Fitting a nanobody to YxiS

This site on YxiS, a protein from Bacillales, posed a mixed chemical problem. Its helices exposed oily side chains among polar ones, next to an acidic loop. A binder had to cover the oily surface without stranding charges away from water.

Target sequence: MNERDEQVIKYYQEQEKEMILLFAQWCINHNLDPKAVYQEAYPMQPINTLLEEVLKDTIDANESDTINHELLLQVLQAFGNDDLAFVVAQYGKKTKK

Starting nanobody: QVQLQESGGGLVQPGGSLRLSCAASGFMFILYSMYWVRQAPEKGLEWVSTISHSGDRTYYKDSVKGRFTVSRDNAKNTLYLQMNSLKPEDAAQYYCAKAKLLARPRRGSLSGIDYRGQGTQVTVSS

Here is the predicted structure of the unmutated complex.
């Protein structure tokens, strides 16, 4: 594996962490448990270890920027998380934050 | 890897204008609040302006309010600072900086900054 391949892999791994952290923080801002919402979308999957990792980096809702619901949906779909995006969309109809 | 590349600095006379640009790569630009900060020789880093991730909220240091305009083009991953009515006290190295993911835009503080570029020099001749 050469340096270029390693840089490309690191770039995508960092973006996946950005996506999962954005999702987790959106949940916290709406008084939702990120693990519960994730499990709702993927009930047959084990605990997502990346989600567990990024939960350490979430912050209080009052310190967080407003996370645009439509942007979150676009990011989730771009990473192939259509089931998670569907669940998030249902909560968005109930909340407007 | 995160990269922020500032450009557009130069030499102007008092009362002149410059437009700074900052090209961003290595992160999802649209997710982050962005900052302009500056540093004059032998002085500390000074907050100038902040813009929210969508661009709908902007904040300015009082001494530049009405003269400077921060904006962003999320389709081009580019941050801008339009500087009008430049004064000798505006002369500094100007840096583009990104927030940490999640952090709300801050005014009057550098605490939300994650990474800054190499800067571009603004010189105002007297």
């Amino acid at each position: 594996m050469n340096e270029r391949d390693e840089q490309v892999i690191k770039y995508y791994q960092e973006q996946e962490k950005e996506m999962i952290l954005l999702f987790a923080q959106w949940c916290i801002n709406h008084n939702l448990d990120p693990k519960a919402v994730y499990q709702e979308a993927y009930p047959m999957q084990p605990i997502n270890t990346l989600l567990e990792e990024v939960l350490k980096d979430t912050i209080d809702a009052n310190e967080s920027d407003t996370i645009n619901h439509e942007l979150l949906l676009q990011v989730l779909q771009a990473f192939g998380n259509d089931d998670l995006a569907f669940v998030v969309a249902q909560y968005g109809k109930k909340t407007k934050k | 890897q995160v990269q922020l590349q500032e450009s557009g600095g130069g030499l102007v006379q008092p009362g002149g204008s410059l437009r700074l640009s900052c090209a961003a790569s290595g992160f999802m630009f649209i997710l982050y609040s962005m900052y302009w900060v500056r540093q004059a020789p032998e002085k500390g880093l000074e907050w100038v302006s902040t813009i929210s991730h969508s661009g709908d909220r902007t904040y300015y240091k009082d001494s530049v309010k009405g003269r400077f305009t921060v904006s962003r083009d999320n389709a081009k991953n580019t941050l801008y600072l339009q500087m009008n009515s430049l004064k000798p006290e505006d002369a500094a190295q100007y840096y583009c900086a990104k927030a940490k993911l999640l952090a709300r835009p801050r005014r009057g503080s550098l605490s939300g900054i994650d990474y800054r570029g190499q800067g571009t020099q603004v010189t105002v001749s007297s």

All structures and binding changes here were computed, and none was checked by experiment. Residues are numbered sequentially along each chain, without an antibody scheme. Every swap was made in the binder, starting from the best design so far, called the reference.

1. I30M changed an isoleucine in the first binding loop, CDR1, that rested on the target's Leu71. For this variant, predicted binding strength grew, and it became the reference. Methionine touched the same leucine, so the contacts did not explain the gain.

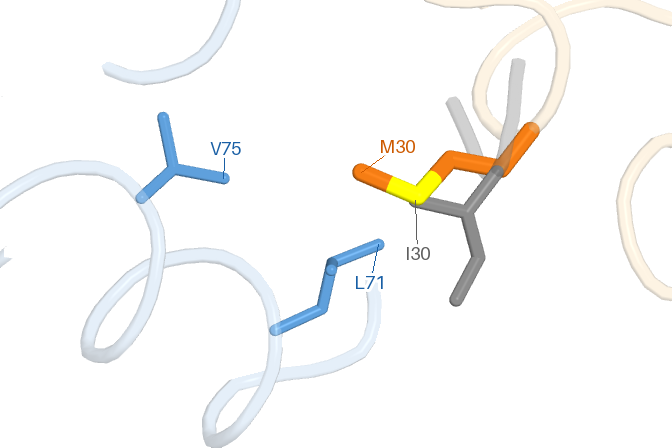
I30M beside target Leu71 and Val75, with the old side chain gray, the new one orange and target residues blue. Dashes in these pictures mark polar contacts in a single prediction; the description keeps to bonds found in a majority of the models.

2. G26V+L31M replaced a CDR1 glycine with no lasting contact and a leucine lying against target Leu22 and Leu71. Here the swaps raised predicted binding, and both were kept. The binder shifted: its Val26 grazed target Tyr11, while its Met31 met Met19, Leu22 and Val75. Fuller coverage of the oily helices may have helped, though neither swap was tested alone.

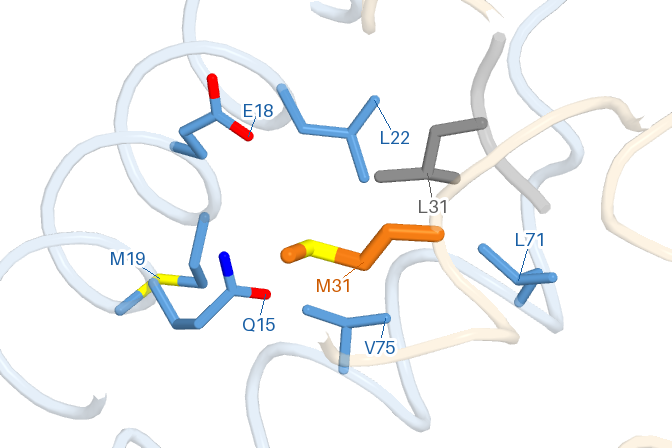
L31M among target Met19, Leu22, Leu71 and Val75.

3. M31I+R104N changed that methionine and a CDR3 arginine touching target Asn62, Ser64 and Asp65. Given these swaps, the binder was predicted to bind far worse. Isoleucine reached only target Leu71, and asparagine skimmed the loop. The shorter, branched isoleucine may have bridged the helices poorly.

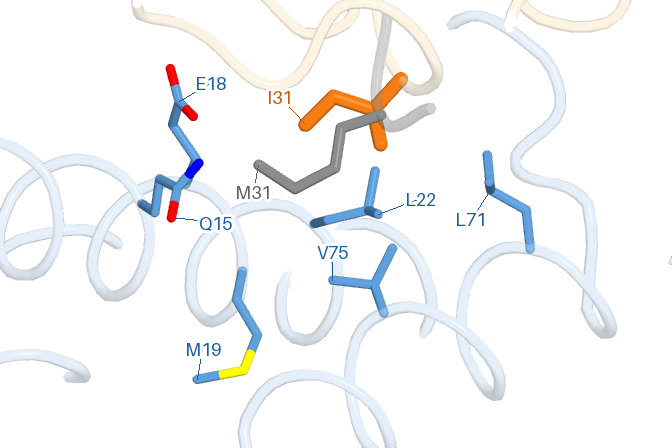
M31I with target Met19, Leu22, Leu71 and Val75.

4. Y32L+A103L replaced a CDR1 tyrosine hydrogen-bonded to target Glu18 and a CDR3 alanine near target Asp65. The pair greatly weakened modelled binding. The binder moved, and neither leucine found a firm contact. Losing the tyrosine's hydrogen bond was a plausible cost.

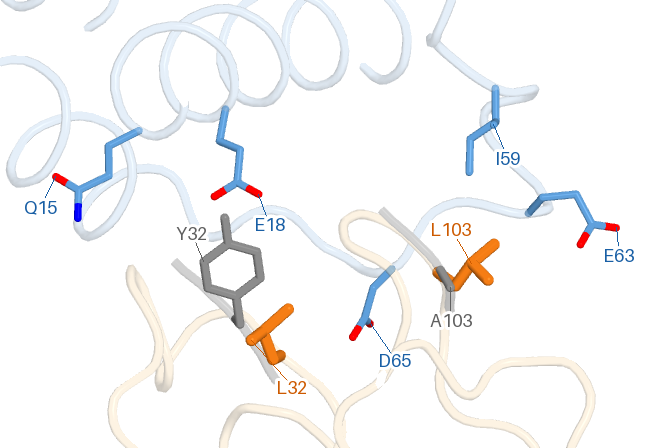
Y32L+A103L with target Glu18, Ile59, Glu63 and Asp65.

5. M30R+Y32W changed the same tyrosine and the methionine covering target Leu71, Gln74 and Val75. This variant was a far worse predicted binder than the reference. It could not be placed reliably, so a charge on oily surface and an oversized ring were only possible explanations.

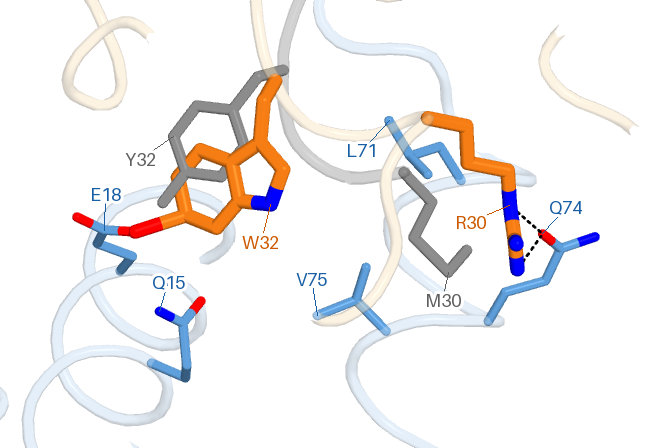
M30R+Y32W with target Glu18, Leu71, Gln74 and Val75.

6. H53L replaced a CDR2 histidine that touched target Ile67 and Leu71 and hydrogen-bonded to the Asn68 backbone. With it, the binder was expected to bind much less tightly. Leucine lay against target Asp65 and Leu71 without that bond, probably a poor match for the polar loop.

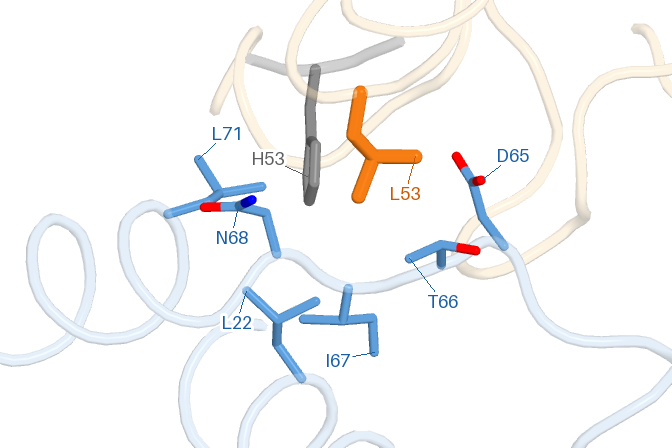
H53L near target Asp65, Ile67, Asn68 and Leu71.

7. H53D put aspartate in place of that same loop-contacting histidine. For this variant, computed binding strength shrank sharply. Of the histidine's partners, only target Leu71 remained. A short, negative side chain likely sat badly beside an acidic loop.

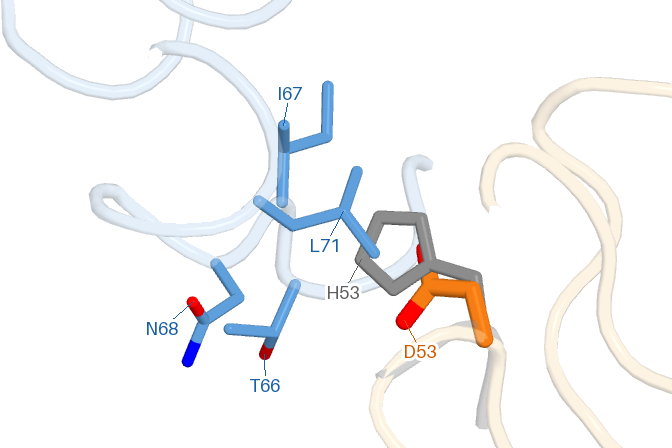
H53D near target Ile67, Asn68 and Leu71.

8. D56Y+R104Q changed a CDR2 aspartate hydrogen-bonded to target Asn68 and the arginine bonded to the target's Asn62 backbone. Here the swaps lowered predicted binding steeply. Tyrosine found no stable partner, while glutamine bonded to the backbone of target Glu63. The lost Asn68 bond may have mattered.

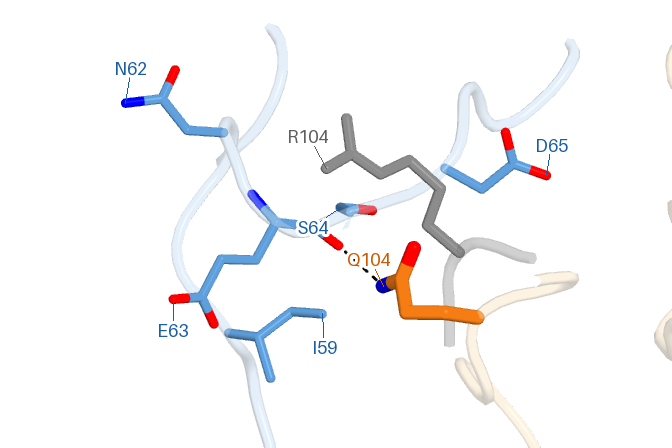
R104Q beside target Asn62, Glu63, Ser64 and Asp65.

9. H53R+R104N replaced the histidine on target Ile67, Asn68 and Leu71, and the arginine along Asn62, Ser64 and Asp65. Given both, the binder was predicted to bind better, and this became the reference. Its Arg53 leaned on target Leu71, and its Asn104 hydrogen-bonded to the Glu63 backbone. Arginine's long stem and positive tip may have suited the border between oily and acidic surface, but neither swap could be credited alone.

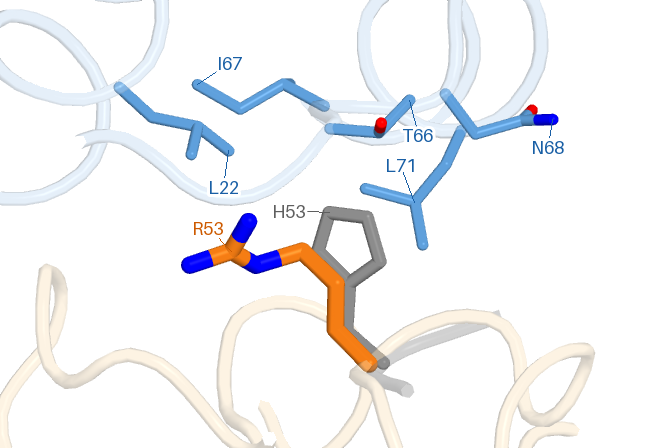
H53R with target Ile67, Asn68 and Leu71.

10. F27H+M30Y changed a CDR1 phenylalanine grazing target Gln15 and the methionine on Leu71, Gln74 and Val75. The pair weakened predicted binding. Histidine engaged target Tyr11 and Gln15, and tyrosine kept methionine's partners. However, binder Met28 and Tyr32 lost their hydrogen bonds to Gln15, perhaps outweighing the gains.

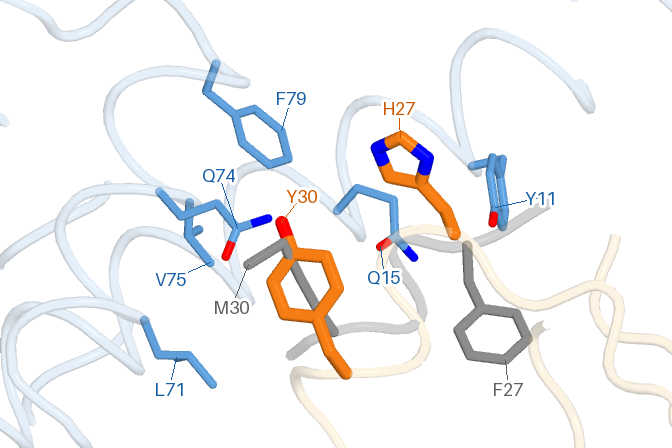
F27H+M30Y with target Tyr11, Gln15, Leu71 and Val75.

11. F27N+R53Y replaced that phenylalanine and the arginine on target Leu71. This design was computed to be a much poorer binder than the reference. Asparagine made only glancing contacts, while tyrosine bonded to the target backbone from Thr66 to Asn68. All the CDR1 methionines lost contacts, suggesting that gripping the loop came at the helices' expense.

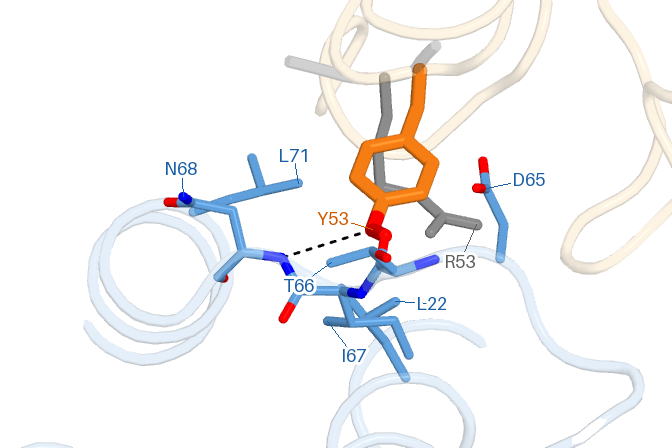
R53Y beside target Thr66, Ile67, Asn68 and Leu71.

12. R57E+R106K changed a CDR2 arginine salt-bridged to target Asp65 and a CDR3 arginine that only brushed it. With these swaps, the binder was expected to bind about as tightly, and the reference stayed. Neither new residue made firm contact, but binder Arg53 took over the salt bridge, which may have compensated.

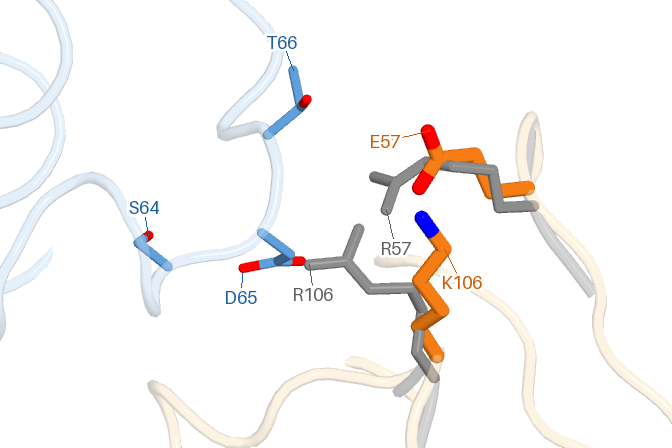
R57E+R106K near target Ser64, Asp65 and Thr66.

13. R53Y, by itself, replaced the arginine resting on target Leu71. For this variant, predicted binding strength fell a long way. Tyrosine settled on target Asp65 and Ile67, while contacts elsewhere with Gln15, Leu22 and Ala78 disappeared. A rigid, neutral ring apparently could not stand in for a flexible, positive chain.

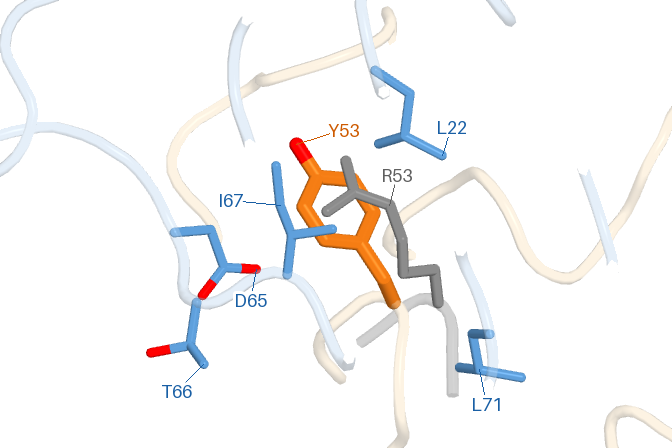
R53Y with target Asp65, Ile67 and Leu71.

14. M31H+L102N changed the methionine amid target Glu18, Met19, Leu22 and Val75, and a CDR3 leucine on target Leu21, Gln25 and Ile59. Here the swaps cut predicted binding severely. No dependable arrangement emerged, possibly because two oily anchors had turned polar together.

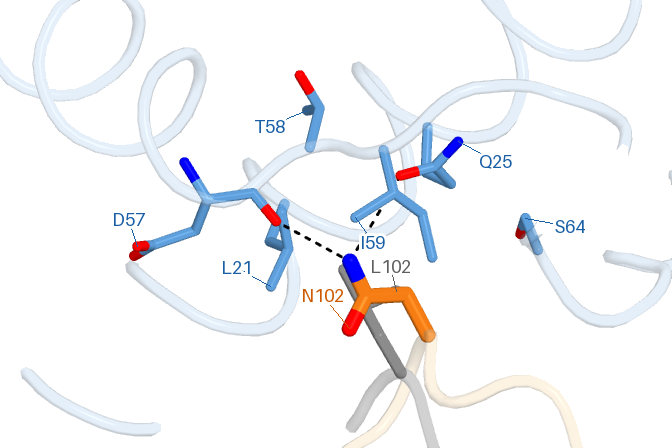
L102N with target Leu21, Gln25 and Ile59.

15. S54R+N104D replaced a CDR2 serine just reaching target Asn68 and Leu71, and the asparagine bonded to the target's Glu63 backbone. Given this pair, the binder was predicted to bind much as before, so neither was kept. Arginine pressed on Asn68 and Leu71, while aspartate sat near the like charge of target Asp65. The effects may have cancelled.

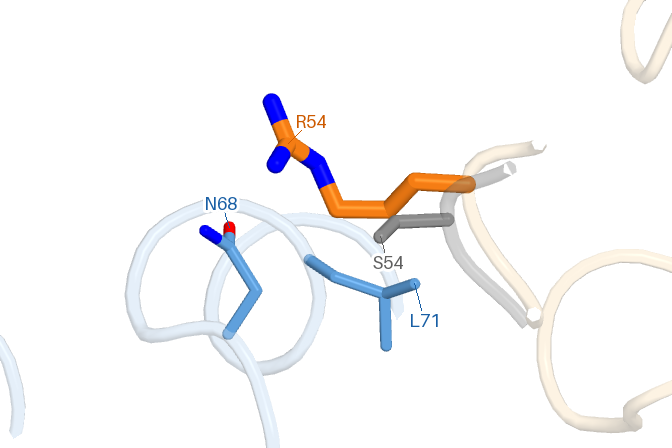
S54R beside target Asn68 and Leu71.

16. M28F changed a CDR1 methionine that covered target Val75, Ala78 and Phe79 and bonded through its backbone to Gln15. The swap left modelled binding about as it was and was not carried forward. Phenylalanine preserved all these contacts, suggesting that the patch accepted either hydrophobic shape.

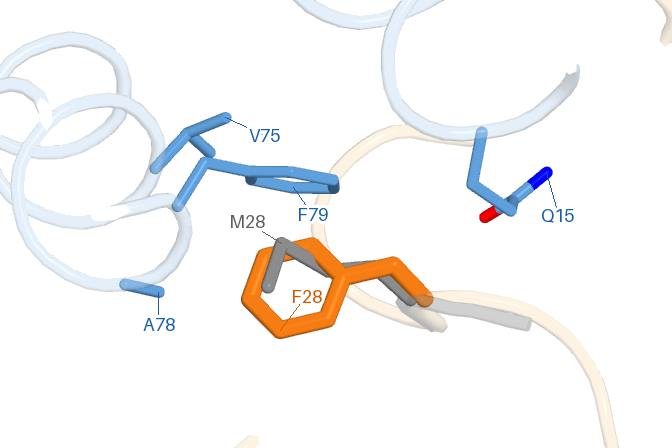
M28F with target Gln15, Val75, Ala78 and Phe79.

17. M31W replaced the methionine among target Glu18, Met19, Leu22 and Val75. The variant was a far worse predicted binder than the reference. Tryptophan traded target Leu22 for Phe79, and binder Met28 lost its hold on Gln15, Val75 and Ala78. The large ring probably crowded its neighbor out.

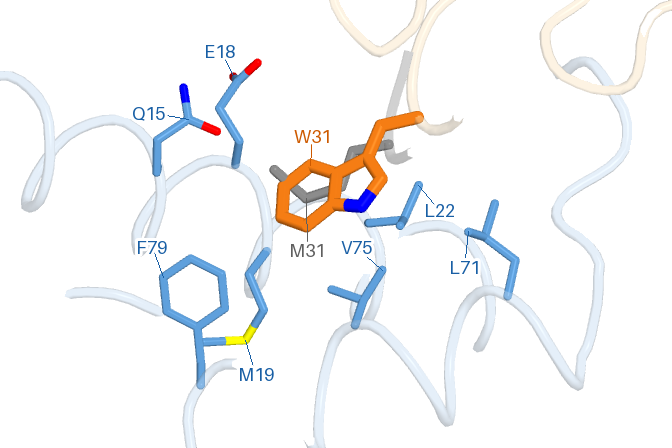
M31W among target Glu18, Met19, Leu22, Val75 and Phe79.

18. R53Y+R57H changed the arginines on target Leu71 and Asp65. With both swaps, the binder was expected to bind far less tightly. Tyrosine touched target Leu71 and bonded to the Asn68 backbone, but histidine held nothing consistently, and CDR1 contacts loosened. Unlike in design 12, neither position kept an arginine for Asp65, which may have added to the cost.

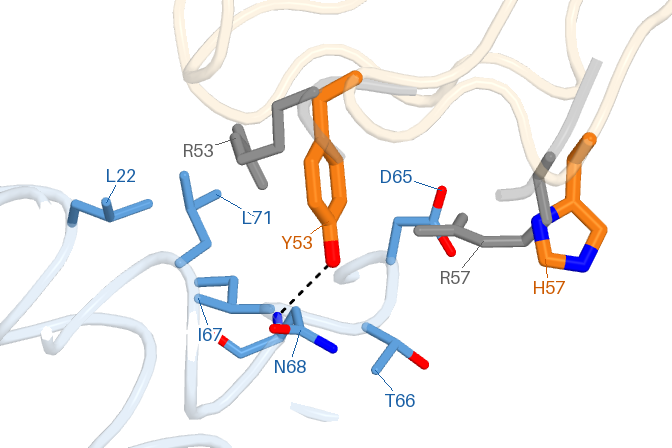
R53Y+R57H near target Asp65, Asn68 and Leu71.

19. M31Y+L101R replaced the methionine spanning target Met19, Leu22 and Val75, and a CDR3 leucine on target Glu18, Leu21 and Leu22. For this variant, computed binding strength dropped sharply. The complex was too uncertain to read contacts from, though extra bulk and charge on oily surface were plausible causes.

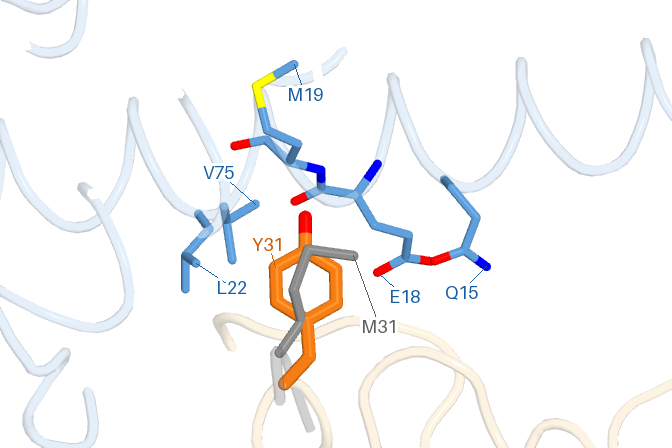
M31Y with target Glu18, Met19, Leu22 and Val75.

The best design overall was design 9, carrying G26V+I30M+L31M+H53R+R104N. It was predicted to bind far better than the starting nanobody, with a confidently modelled interface.

Final sequence: QVQLQESGGGLVQPGGSLRLSCAASVFMFMMYSMYWVRQAPEKGLEWVSTISRSGDRTYYKDSVKGRFTVSRDNAKNTLYLQMNSLKPEDAAQYYCAKAKLLANPRRGSLSGIDYRGQGTQVTVSS

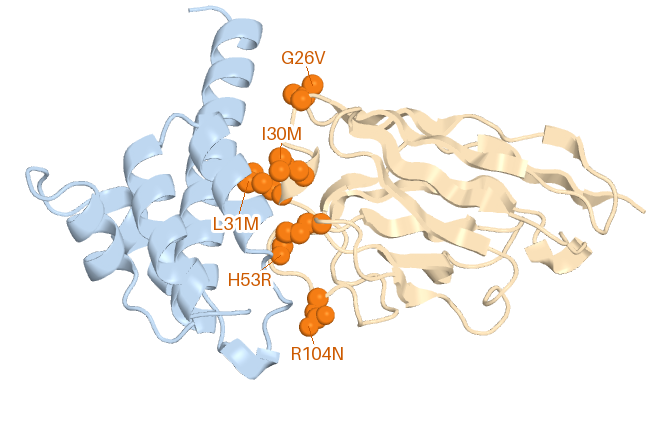
The whole final complex, with the target pale blue, the binder pale orange and side chains that differ from the start as orange spheres.

On the target's helices, the predictions favored flexible hydrophobic side chains at binder positions 28, 30 and 31. Methionine served at all three, and phenylalanine did about as well at 28. Binder Leu101 and Leu102 extended this cover around target Leu21, Val26 rested on target Tyr11, and Tyr32 hydrogen-bonded to target Gln15 and Glu18.

Toward the acidic loop, the predictions favored arginine at binder position 53 together with asparagine at 104, and an arginine from either 57 or 53 within reach of target Asp65. The clearest things to avoid were tryptophan at 31 and leucine, aspartate or tyrosine at 53. Paired swaps also argued, less directly, against replacing binder Tyr32 or making the oily anchors polar or charged.